# Reworking a Minibinder for a PilZ Domain-Containing Protein

The residue to look at first was a phenylalanine. It sat on a helix of the target, and in the starting model two different helices of the binder rested against it. An aromatic ring like that offers a broad, greasy surface, and most of what surrounded it was nonpolar too: a leucine, isoleucines, a methionine, a tyrosine. Charged residues lay toward the edges.

The target was a PilZ domain-containing protein from a Bacillota bacterium, and the sequence used may be one domain of it. PilZ domains are best known as sensors of the signalling molecule cyclic di-GMP. The binder was a minibinder of 63 residues.

Computation, not experiment, supplied every structure and every binding outcome described here.

Target sequence: MEKRRFTRVPFRIETEITAGELKFKGEVKDLSLRGMCILTEHLLEIGTPVDILLSLTGKQSNLVIMLQGKVIRKDAESIAVYFDTVELDSFIHLKNIVAYNSTDPEKIMAEYIQGLAEIS

Starting binder sequence: QPPLNLKGIKVKMDDVAKLLKEVKESGDEEKALDKVYKDYLDGKMSERQFYANVKLIQIYAAQ

Backbone model:
């Protein structure tokens, strides 16, 4: 049985993470429709519930992506978060960001819908 | 009286995936909308969640 993996795109932006009363910032190392890897010194334990805020400030708009998830991996300089819950508007933005930074947007949506581990 | 506002409505990622999987597999947007409406009438989701699911189906089908 192969470990499931979702296609990730490079995505370098600051994120704010809330874990209980702890609130800190990290840098998004990579991003998919089901999770992200966050570069941070706050190496939260696996299973820790987190709220995630991505704020994309541009010339014409402030884009906010709000997600809830949990830590599923802890590395030397990063944590990986698996998404559980998302605001509706945030899902639409997340889909667009991941798709626009991908060579195969239909494959990304298919991976999310099917949960296929064989696609990287 | 303000219109129905979907701002801030939260959806579970697994539920969205299941919803869109049904749309993709059936190839029938109308059938998927009918099922969501039936589930709403059966009390399985709130009015806000019903309209959120309709929007998700429509956005997916428009691609």
């Amino acid at each position: 049985m192969e470990k499931r993996r979702f296609t990730r795109v490079p995505f370098r932006i600051e994120t704010e993470i809330t874990a209980g009363e702890l609130k800190f910032k990290g840098e998004v190392k990579d991003l998919s429709l089901r999770g992200m890897c966050i570069l941070t010194e706050h190496l939260l334990e696996i299973g820790t519930p987190v709220d995630i805020l991505l704020s994309l400030t541009g010339k014409q708009s402030n884009l906010v992506i709000m997600l809830q998830g949990k830590v599923i991996r802890k590395d030397a300089e990063s944590i990986a978060v698996y998404f559980d819950t998302v605001e509706l508007d945030s899902f639409i933005h997340l889909k667009n960001i991941v798709a626009y930074n991908s060579t195969d947007p239909e494959k990304i949506m298919a991976e999310y819908i099917q949960g296929l581990a064989e696609i990287s | 009286q303000p219109p129905l506002n979907l701002k801030g409505i939260k959806v579970k990622m697994d539920d969205v995936a299941k919803l869109l999987k049904e749309v993709k597999e059936s190839g029938d947007e109308e059938k998927a909308l009918d099922k969501v409406y039936k589930d709403y009438l059966d009390g399985k989701m709130s009015e806000r969640q019903f309209y959120a699911n309709v929007k998700l189906i429509q956005i997916y089908a428009a691609q």

That phenylalanine was the target's Phe91. The binder's helix 1 and helix 3 packed around it, while a loop of the binder ran along the target's Val86, Glu87 and Leu88. Each candidate carried one mutation and was compared with the reference, meaning the best design so far. The starting design was the first reference.

## Phenylalanine in place of Leu56

Leu56 sat on the binder's helix 3, packed against the target's Leu88 and Phe91. The first candidate put an aromatic ring there. It scored below the reference in the prediction, so the starting design remained the reference. The new Phe56 still met both Leu88 and Phe91, so the contacts alone did not explain the loss. Perhaps the larger, flatter side chain fitted less comfortably than leucine.

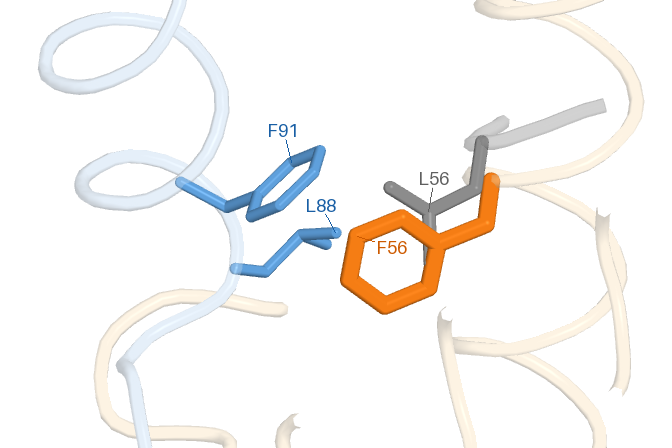
Close-up of phenylalanine (orange) in place of Leu56 (gray), with the target's Leu88 and Phe91 in blue. Only one of the repeated predictions is pictured each time, with dashes for its possible hydrogen bonds; a bond that most other predictions lack is treated as absent in the text.

## Serine in place of Leu56

The same binder position was mutated again, this time to a small polar residue, with the same two target neighbors, Leu88 and Phe91, at stake. This mutation was predicted to destabilize the complex severely, and the reference did not change. The model no longer placed the binder reliably, so there were no new contacts to read. A likely reason is that serine is too small and too polar to replace leucine's nonpolar bulk.

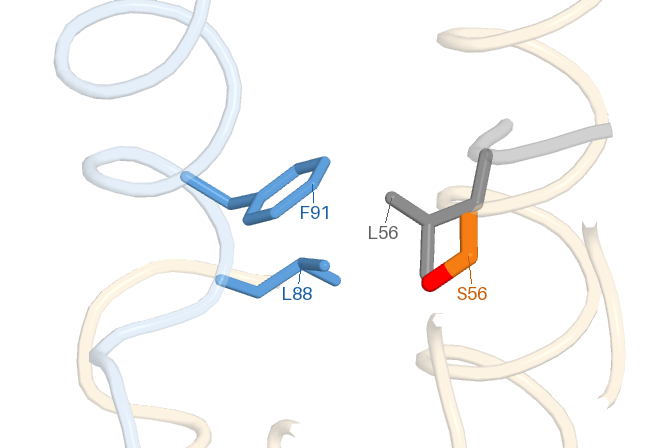
Close-up of serine in place of Leu56, with the target's Leu88 and Phe91.

## Methionine in place of Gln63

Gln63 was the binder's last residue, in a loop, and only grazed the target's Lys95. The candidate exchanged it for a longer, nonpolar side chain. The prediction showed no real difference, and the reference was kept. Met63 did pack against the target's Lys95 and Met109. Contacts gained at the very end of a chain may count for little, since chain ends are often mobile.

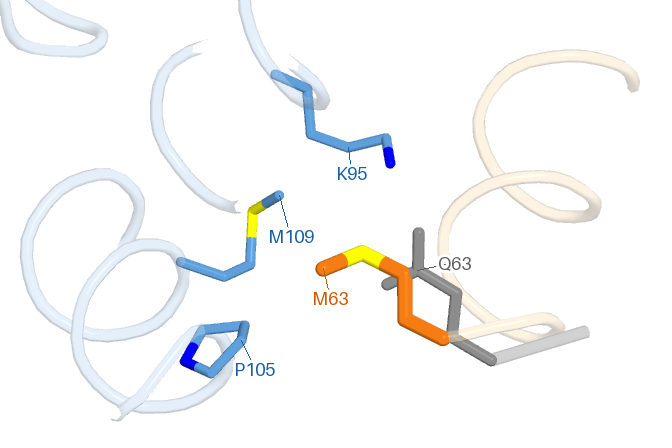
Close-up of methionine in place of Gln63, with the target's Lys95, Pro105 and Met109.

## Aspartate in place of Met13

Met13, on the binder's helix 1, had the widest set of contacts in the interface. Its side chain packed among the target's Phe83, Asp84, Val86, Phe91 and Tyr112, and its backbone hydrogen-bonded to Asp84 and Tyr112. With aspartate there, the candidate came out far behind in the prediction, and the reference stood. No dependable arrangement of the complex was left to inspect. The probable trouble is a negative charge set among nonpolar side chains and beside the target's own negative Asp84.

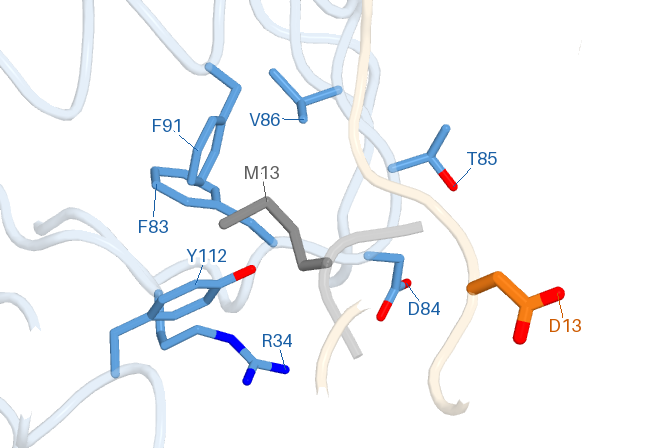
Close-up of aspartate in place of Met13, laid onto the earlier design's pose, with the target's Arg34, Phe83, Asp84, Thr85, Val86, Phe91 and Tyr112.

## Histidine in place of Lys10

Lys10 lay in the binder's loop, against the target's Thr85 and Glu87. Histidine in its place left the predicted binding essentially level with the reference, which was retained. His10 kept both neighbors and added Val86. Elsewhere, the binder's Ala52 picked up the target's Leu88 while Leu6 let go of it. These small gains and losses may simply have offset each other.

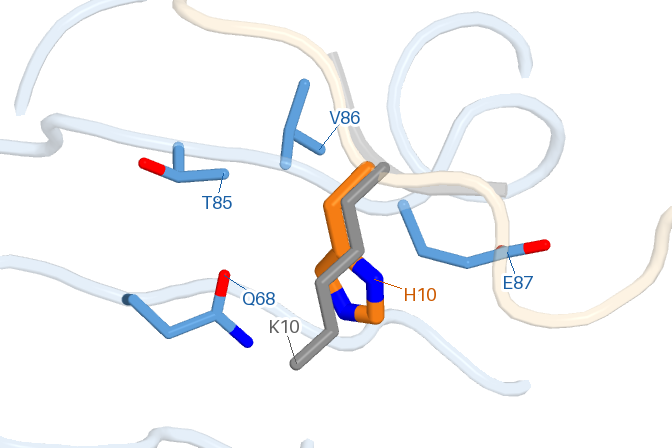
Close-up of histidine in place of Lys10, with the target's Gln68, Thr85, Val86 and Glu87.

## Leucine in place of Val11

One step along the same loop, the binder's Val11 was paired backbone to backbone with the target's Val86, and its side chain had no notable contact. The mutation lengthened that side chain slightly. This candidate was predicted to stabilize the complex, and it became the new reference. The backbone pairing survived, and Leu11 now packed against the target's Leu88, although Lys10 lost its contact with Glu87. The likely gain was nonpolar surface meeting nonpolar surface.

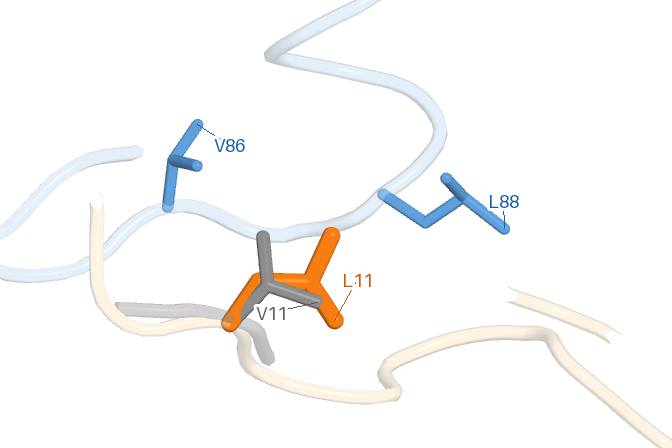
Close-up of leucine in place of Val11, with the target's Val86 and Leu88.

## Lysine in place of Gly8

Gly8, also in the binder's loop, came only marginally close to the target's Glu87. Lysine offered that acidic residue a positive partner. Even so, the candidate scored neither above nor below the reference, and the Leu11 design was kept. Lys8 did pack against Glu87, and the neighboring Lys7 gained contact with the target's Asp89. In exchange, the binder's Leu6 and Ile9 lost their packing on Leu88. The new charged contacts may have been paid for with nonpolar ones.

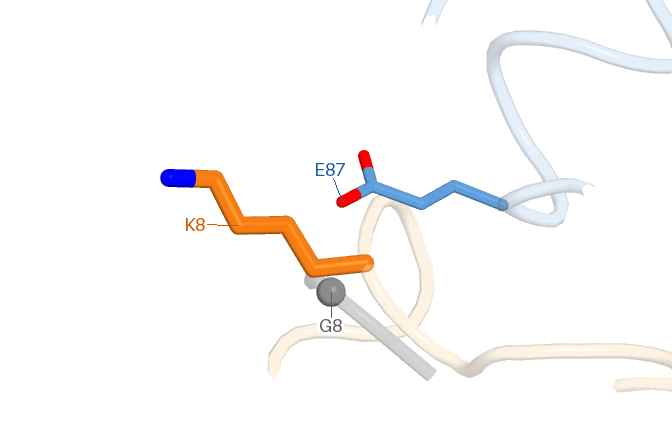
Close-up of lysine in place of Gly8, with the target's Glu87.

## Valine in place of Ala17

Ala17, on the binder's helix 1, lay directly on the target's Tyr112, packing against it and hydrogen-bonding to it through its backbone. Valine is only a little larger. Yet the candidate was predicted to destabilize the complex heavily, and the reference held. Val17 touched more of the target, reaching Ile113 and Leu116 as well as Tyr112, but the backbone hydrogen bond was gone. The extra bulk probably did not fit where the two chains ran so close.

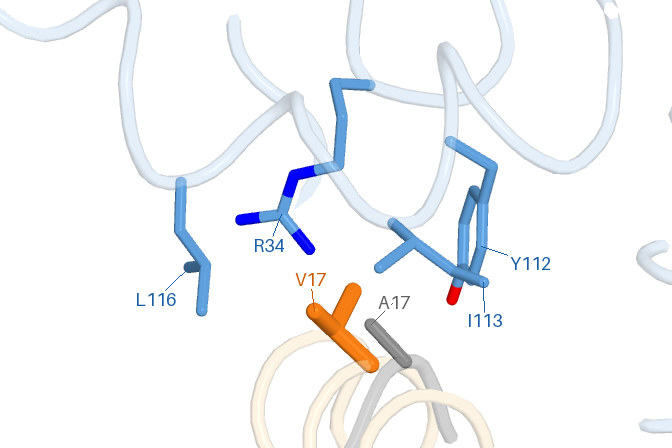
Close-up of valine in place of Ala17, with the target's Arg34, Tyr112, Ile113 and Leu116.

## Phenylalanine in place of Leu11

The reference's Leu11 was paired with the backbone of the target's Val86 and packed on Leu88. The mutation took this position one size further, to an aromatic ring. The change was expected to hurt, and Leu11 stayed. Phe11 kept both the pairing and the Leu88 contact, and Lys10 even regained Glu87, so the contact list did not account for the drop. Leucine may simply have been closer to the right size than either valine or phenylalanine.

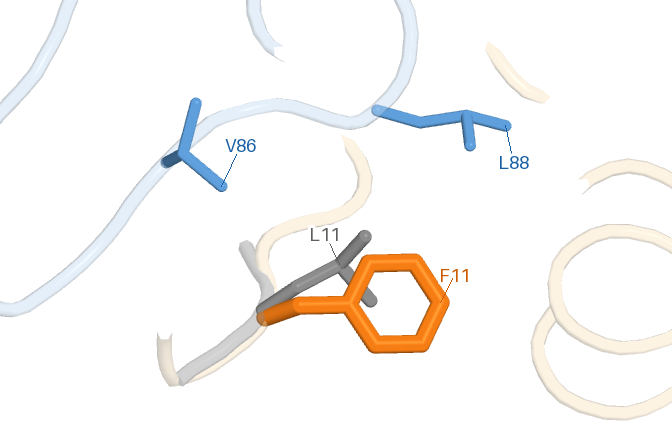
Close-up of phenylalanine in place of Leu11, with the target's Val86 and Leu88.

## Phenylalanine in place of Met13

Met13 was still the hub of helix 1, packed among the target's Phe83, Asp84, Val86, Phe91 and Tyr112. This time it gave way to another large nonpolar residue. The prediction put the candidate on a par with the reference, which was not replaced. Phe13 kept every earlier contact and both backbone hydrogen bonds, and it also reached Leu33, Leu67, Thr85 and Leu94. Lys10 lost Thr85. Both side chains are bulky and nonpolar, which may be what this spot requires.

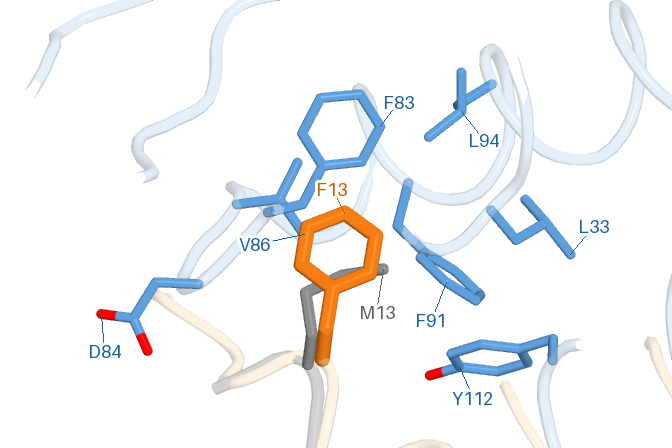
Close-up of phenylalanine in place of Met13, with the target's Leu33, Phe83, Asp84, Val86, Phe91, Leu94 and Tyr112.

## Tyrosine in place of Lys12

Lys12 stood in the binder's loop just before helix 1, with only a light touch on the target's Asp84. Its replacement was a bulky aromatic residue without the positive charge. The candidate scored far below the reference in the prediction and was not carried forward. The complex could no longer be modelled with any assurance, so no contacts explained the fall. Losing a positive charge near an acidic residue may have contributed, as may the added bulk.

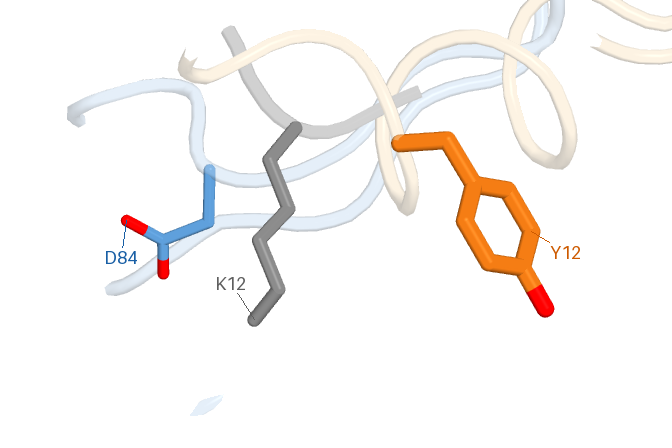
Close-up of tyrosine in place of Lys12, laid onto the earlier design's pose, with the target's Asp84.

## Threonine in place of Ala17

Ala17 came up again, with its packing and backbone hydrogen bond to the target's Tyr112. Threonine is about valine's size but carries a hydroxyl group. It came out behind in the prediction, though by less than valine had, and alanine remained in the reference. Thr17 still had a hydrogen bond to Tyr112 and packed on both Tyr112 and Ile113, while the binder's Lys24 also met Ile113. Bulk again looked unwelcome, and the surviving hydrogen bond may have softened the cost.

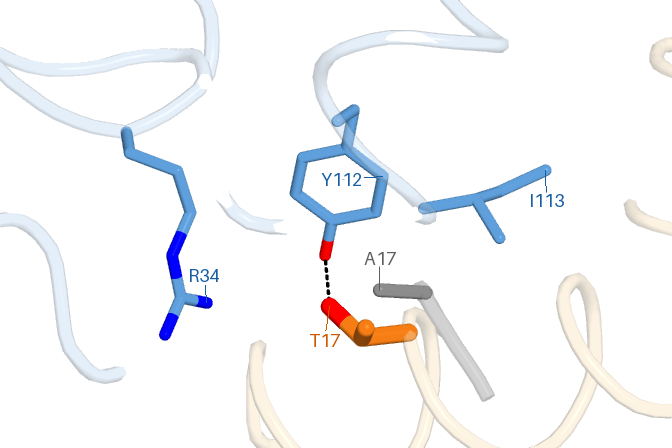
Close-up of threonine in place of Ala17, with the target's Arg34, Tyr112 and Ile113.

## Phenylalanine in place of Leu56, beside Leu11

This mutation had been seen before, but now the reference carried Leu11. Leu56 still packed on the target's Leu88 and Phe91. Here the swap was expected to hurt badly, more than it had in the starting design, and the reference was unchanged. Phe56 again kept both neighbors. Around it, though, the binder's Ala17 lost its backbone hydrogen bond to Tyr112, Tyr60 lost Met109, and Lys55 moved from Ile92 to Leu88. The larger ring may have nudged the binder out of its preferred position.

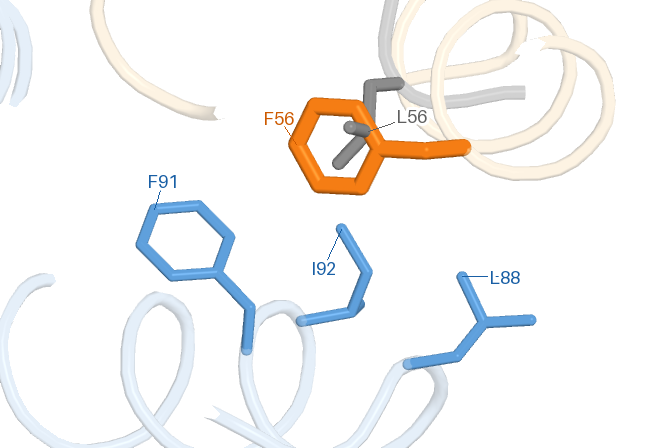
Close-up of phenylalanine in place of Leu56 in the Leu11 reference, with the target's Leu88, Phe91 and Ile92.

## Arginine in place of Val16

Val16, on the binder's helix 1, packed against the target's Phe91 and Tyr112. The candidate placed a long, charged side chain there. It was predicted to destabilize the complex strongly, so valine stayed. The model offered no believable placement for the binder. Most likely, a positive charge and extra length were poorly suited to a spot lined by two aromatic rings.

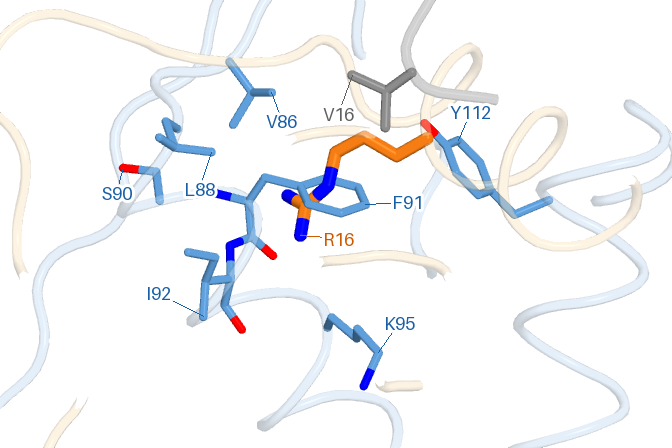
Close-up of arginine in place of Val16, laid onto the earlier design's pose, with the target's Val86, Leu88, Ser90, Phe91, Ile92, Lys95 and Tyr112.

## Tyrosine in place of Ile9

Ile9 belonged to the binder's loop. It packed on the target's Leu88 and paired with it backbone to backbone. Tyrosine brought a larger aromatic side chain with a polar tip. The candidate came out ahead in the prediction and took over as the reference, now with Tyr9 and Leu11. Its contacts did not make the reason obvious. Tyr9 itself only skimmed Val86, Glu87 and Leu88, and the pairing with Leu88 was no longer present. Nearby, the binder's Gly8 gained a backbone hydrogen bond to Glu87, Lys10 reached Gln68, and Lys55 moved from Ile92 to Leu88.

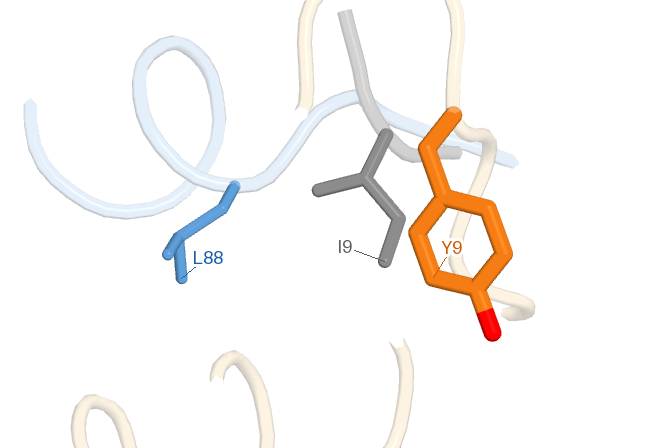
Close-up of tyrosine in place of Ile9, with the target's Leu88.

## Proline in place of Glu29

Glu29 lay on the binder's helix 2 and had no lasting contact with the target. Proline, a rigid residue, replaced it. Predicted binding did not shift, and the reference stayed in place. Pro29 made no steady contact either, which agrees with a position outside the interface.

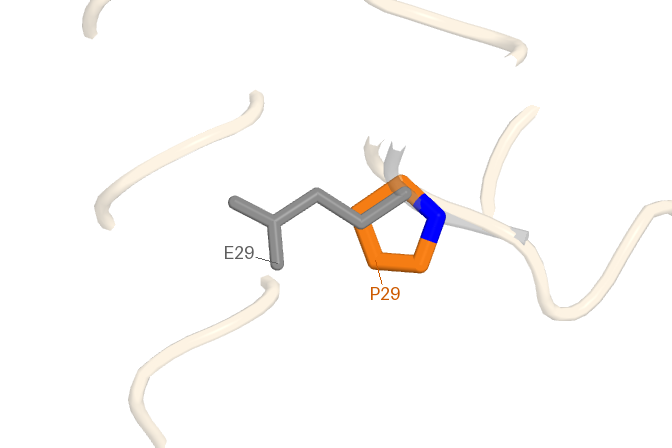
Close-up of proline in place of Glu29, with no target residue close enough to be drawn.

## Histidine in place of Gly8

In the new reference, the binder's Gly8 held the target's Glu87 through a backbone hydrogen bond. Histidine added a ring at that point. The candidate scored below the reference in the prediction, and glycine was kept. On paper the contacts looked richer: His8 hydrogen-bonded to Glu87 and packed on it, Tyr9 paired with the backbone of Leu88, and Lys55 exchanged Leu88 for Ile92. They did not explain the loss.

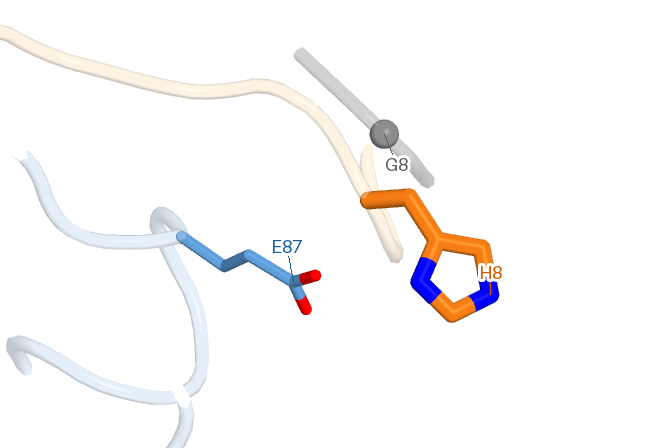
Close-up of histidine in place of Gly8, with the target's Glu87.

## Valine in place of Ala17, beside Tyr9 and Leu11

Valine returned at position 17, now in the reference with Tyr9 and Leu11. Ala17 still packed on the target's Tyr112 and hydrogen-bonded to it through its backbone. Once more the mutation was expected to hurt severely, and alanine stayed. Val17 packed on Tyr112 and Ile113 but lost the backbone hydrogen bond, as it had before. Gly8's bond to Glu87 disappeared as well, while Tyr9 paired with Leu88. Too much bulk at a close approach remained the simplest reading.

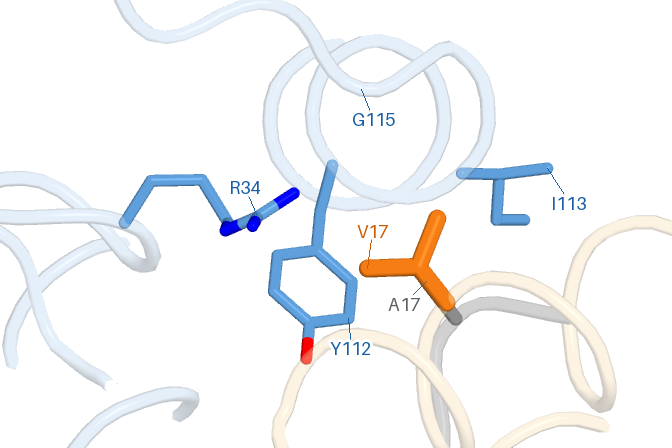
Close-up of valine in place of Ala17 in the Tyr9 and Leu11 reference, with the target's Arg34, Tyr112, Ile113 and Gly115.

## The design that remained

The best design overall was the starting binder with two mutations, leucine in place of Val11 and tyrosine in place of Ile9. It was predicted to bind better than the starting design.

Final binder sequence: QPPLNLKGYKLKMDDVAKLLKEVKESGDEEKALDKVYKDYLDGKMSERQFYANVKLIQIYAAQ

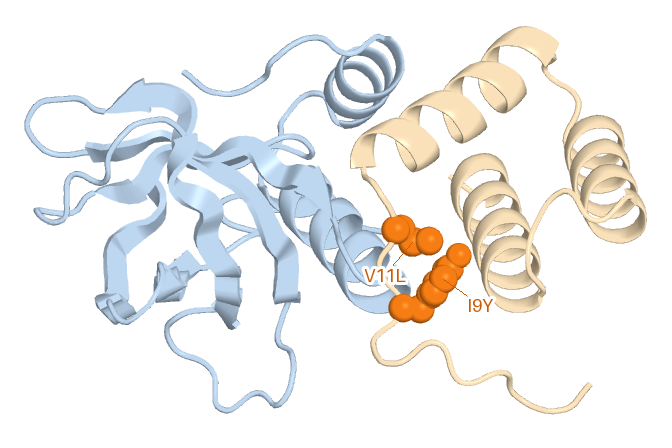
The whole final complex, with the target in pale blue, the binder in pale orange, and the side chains that differ from the start as orange spheres.

## What this target wants from a binder

The predictions favored a nonpolar core around the target's Phe91, Leu88 and Tyr112. Binder position 13 called for a large nonpolar side chain: methionine and phenylalanine were level, while aspartate failed badly. Position 56 favored leucine over both the larger phenylalanine and the small, polar serine. At position 16, valine was far preferable to arginine, the only alternative tried.

Position 17 needed something small. Alanine sat close to Tyr112, and both valine and threonine were predicted to cost binding, even as they touched more of the target. Counting contacts was a poor guide there.

In the loop, leucine suited position 11 better than valine or phenylalanine. Tyrosine was favored at position 9, for reasons the contacts left open. Lysine was worth keeping at position 12, near Asp84, at least in preference to tyrosine. Position 10 accepted lysine or histidine. Glycine was a safe choice at position 8, where lysine had made no difference in one reference and histidine had been unfavorable in the next. Positions 29 and 63 had little influence in the single change tried at each.

The binder's Asp14 formed a salt bridge with the target's Arg34 in both the starting and final models. It was never mutated, so its importance remains untested. For a next design, the predictions favor keeping charge out of the nonpolar center, keeping bulk away from position 17, and matching side-chain size to the space available.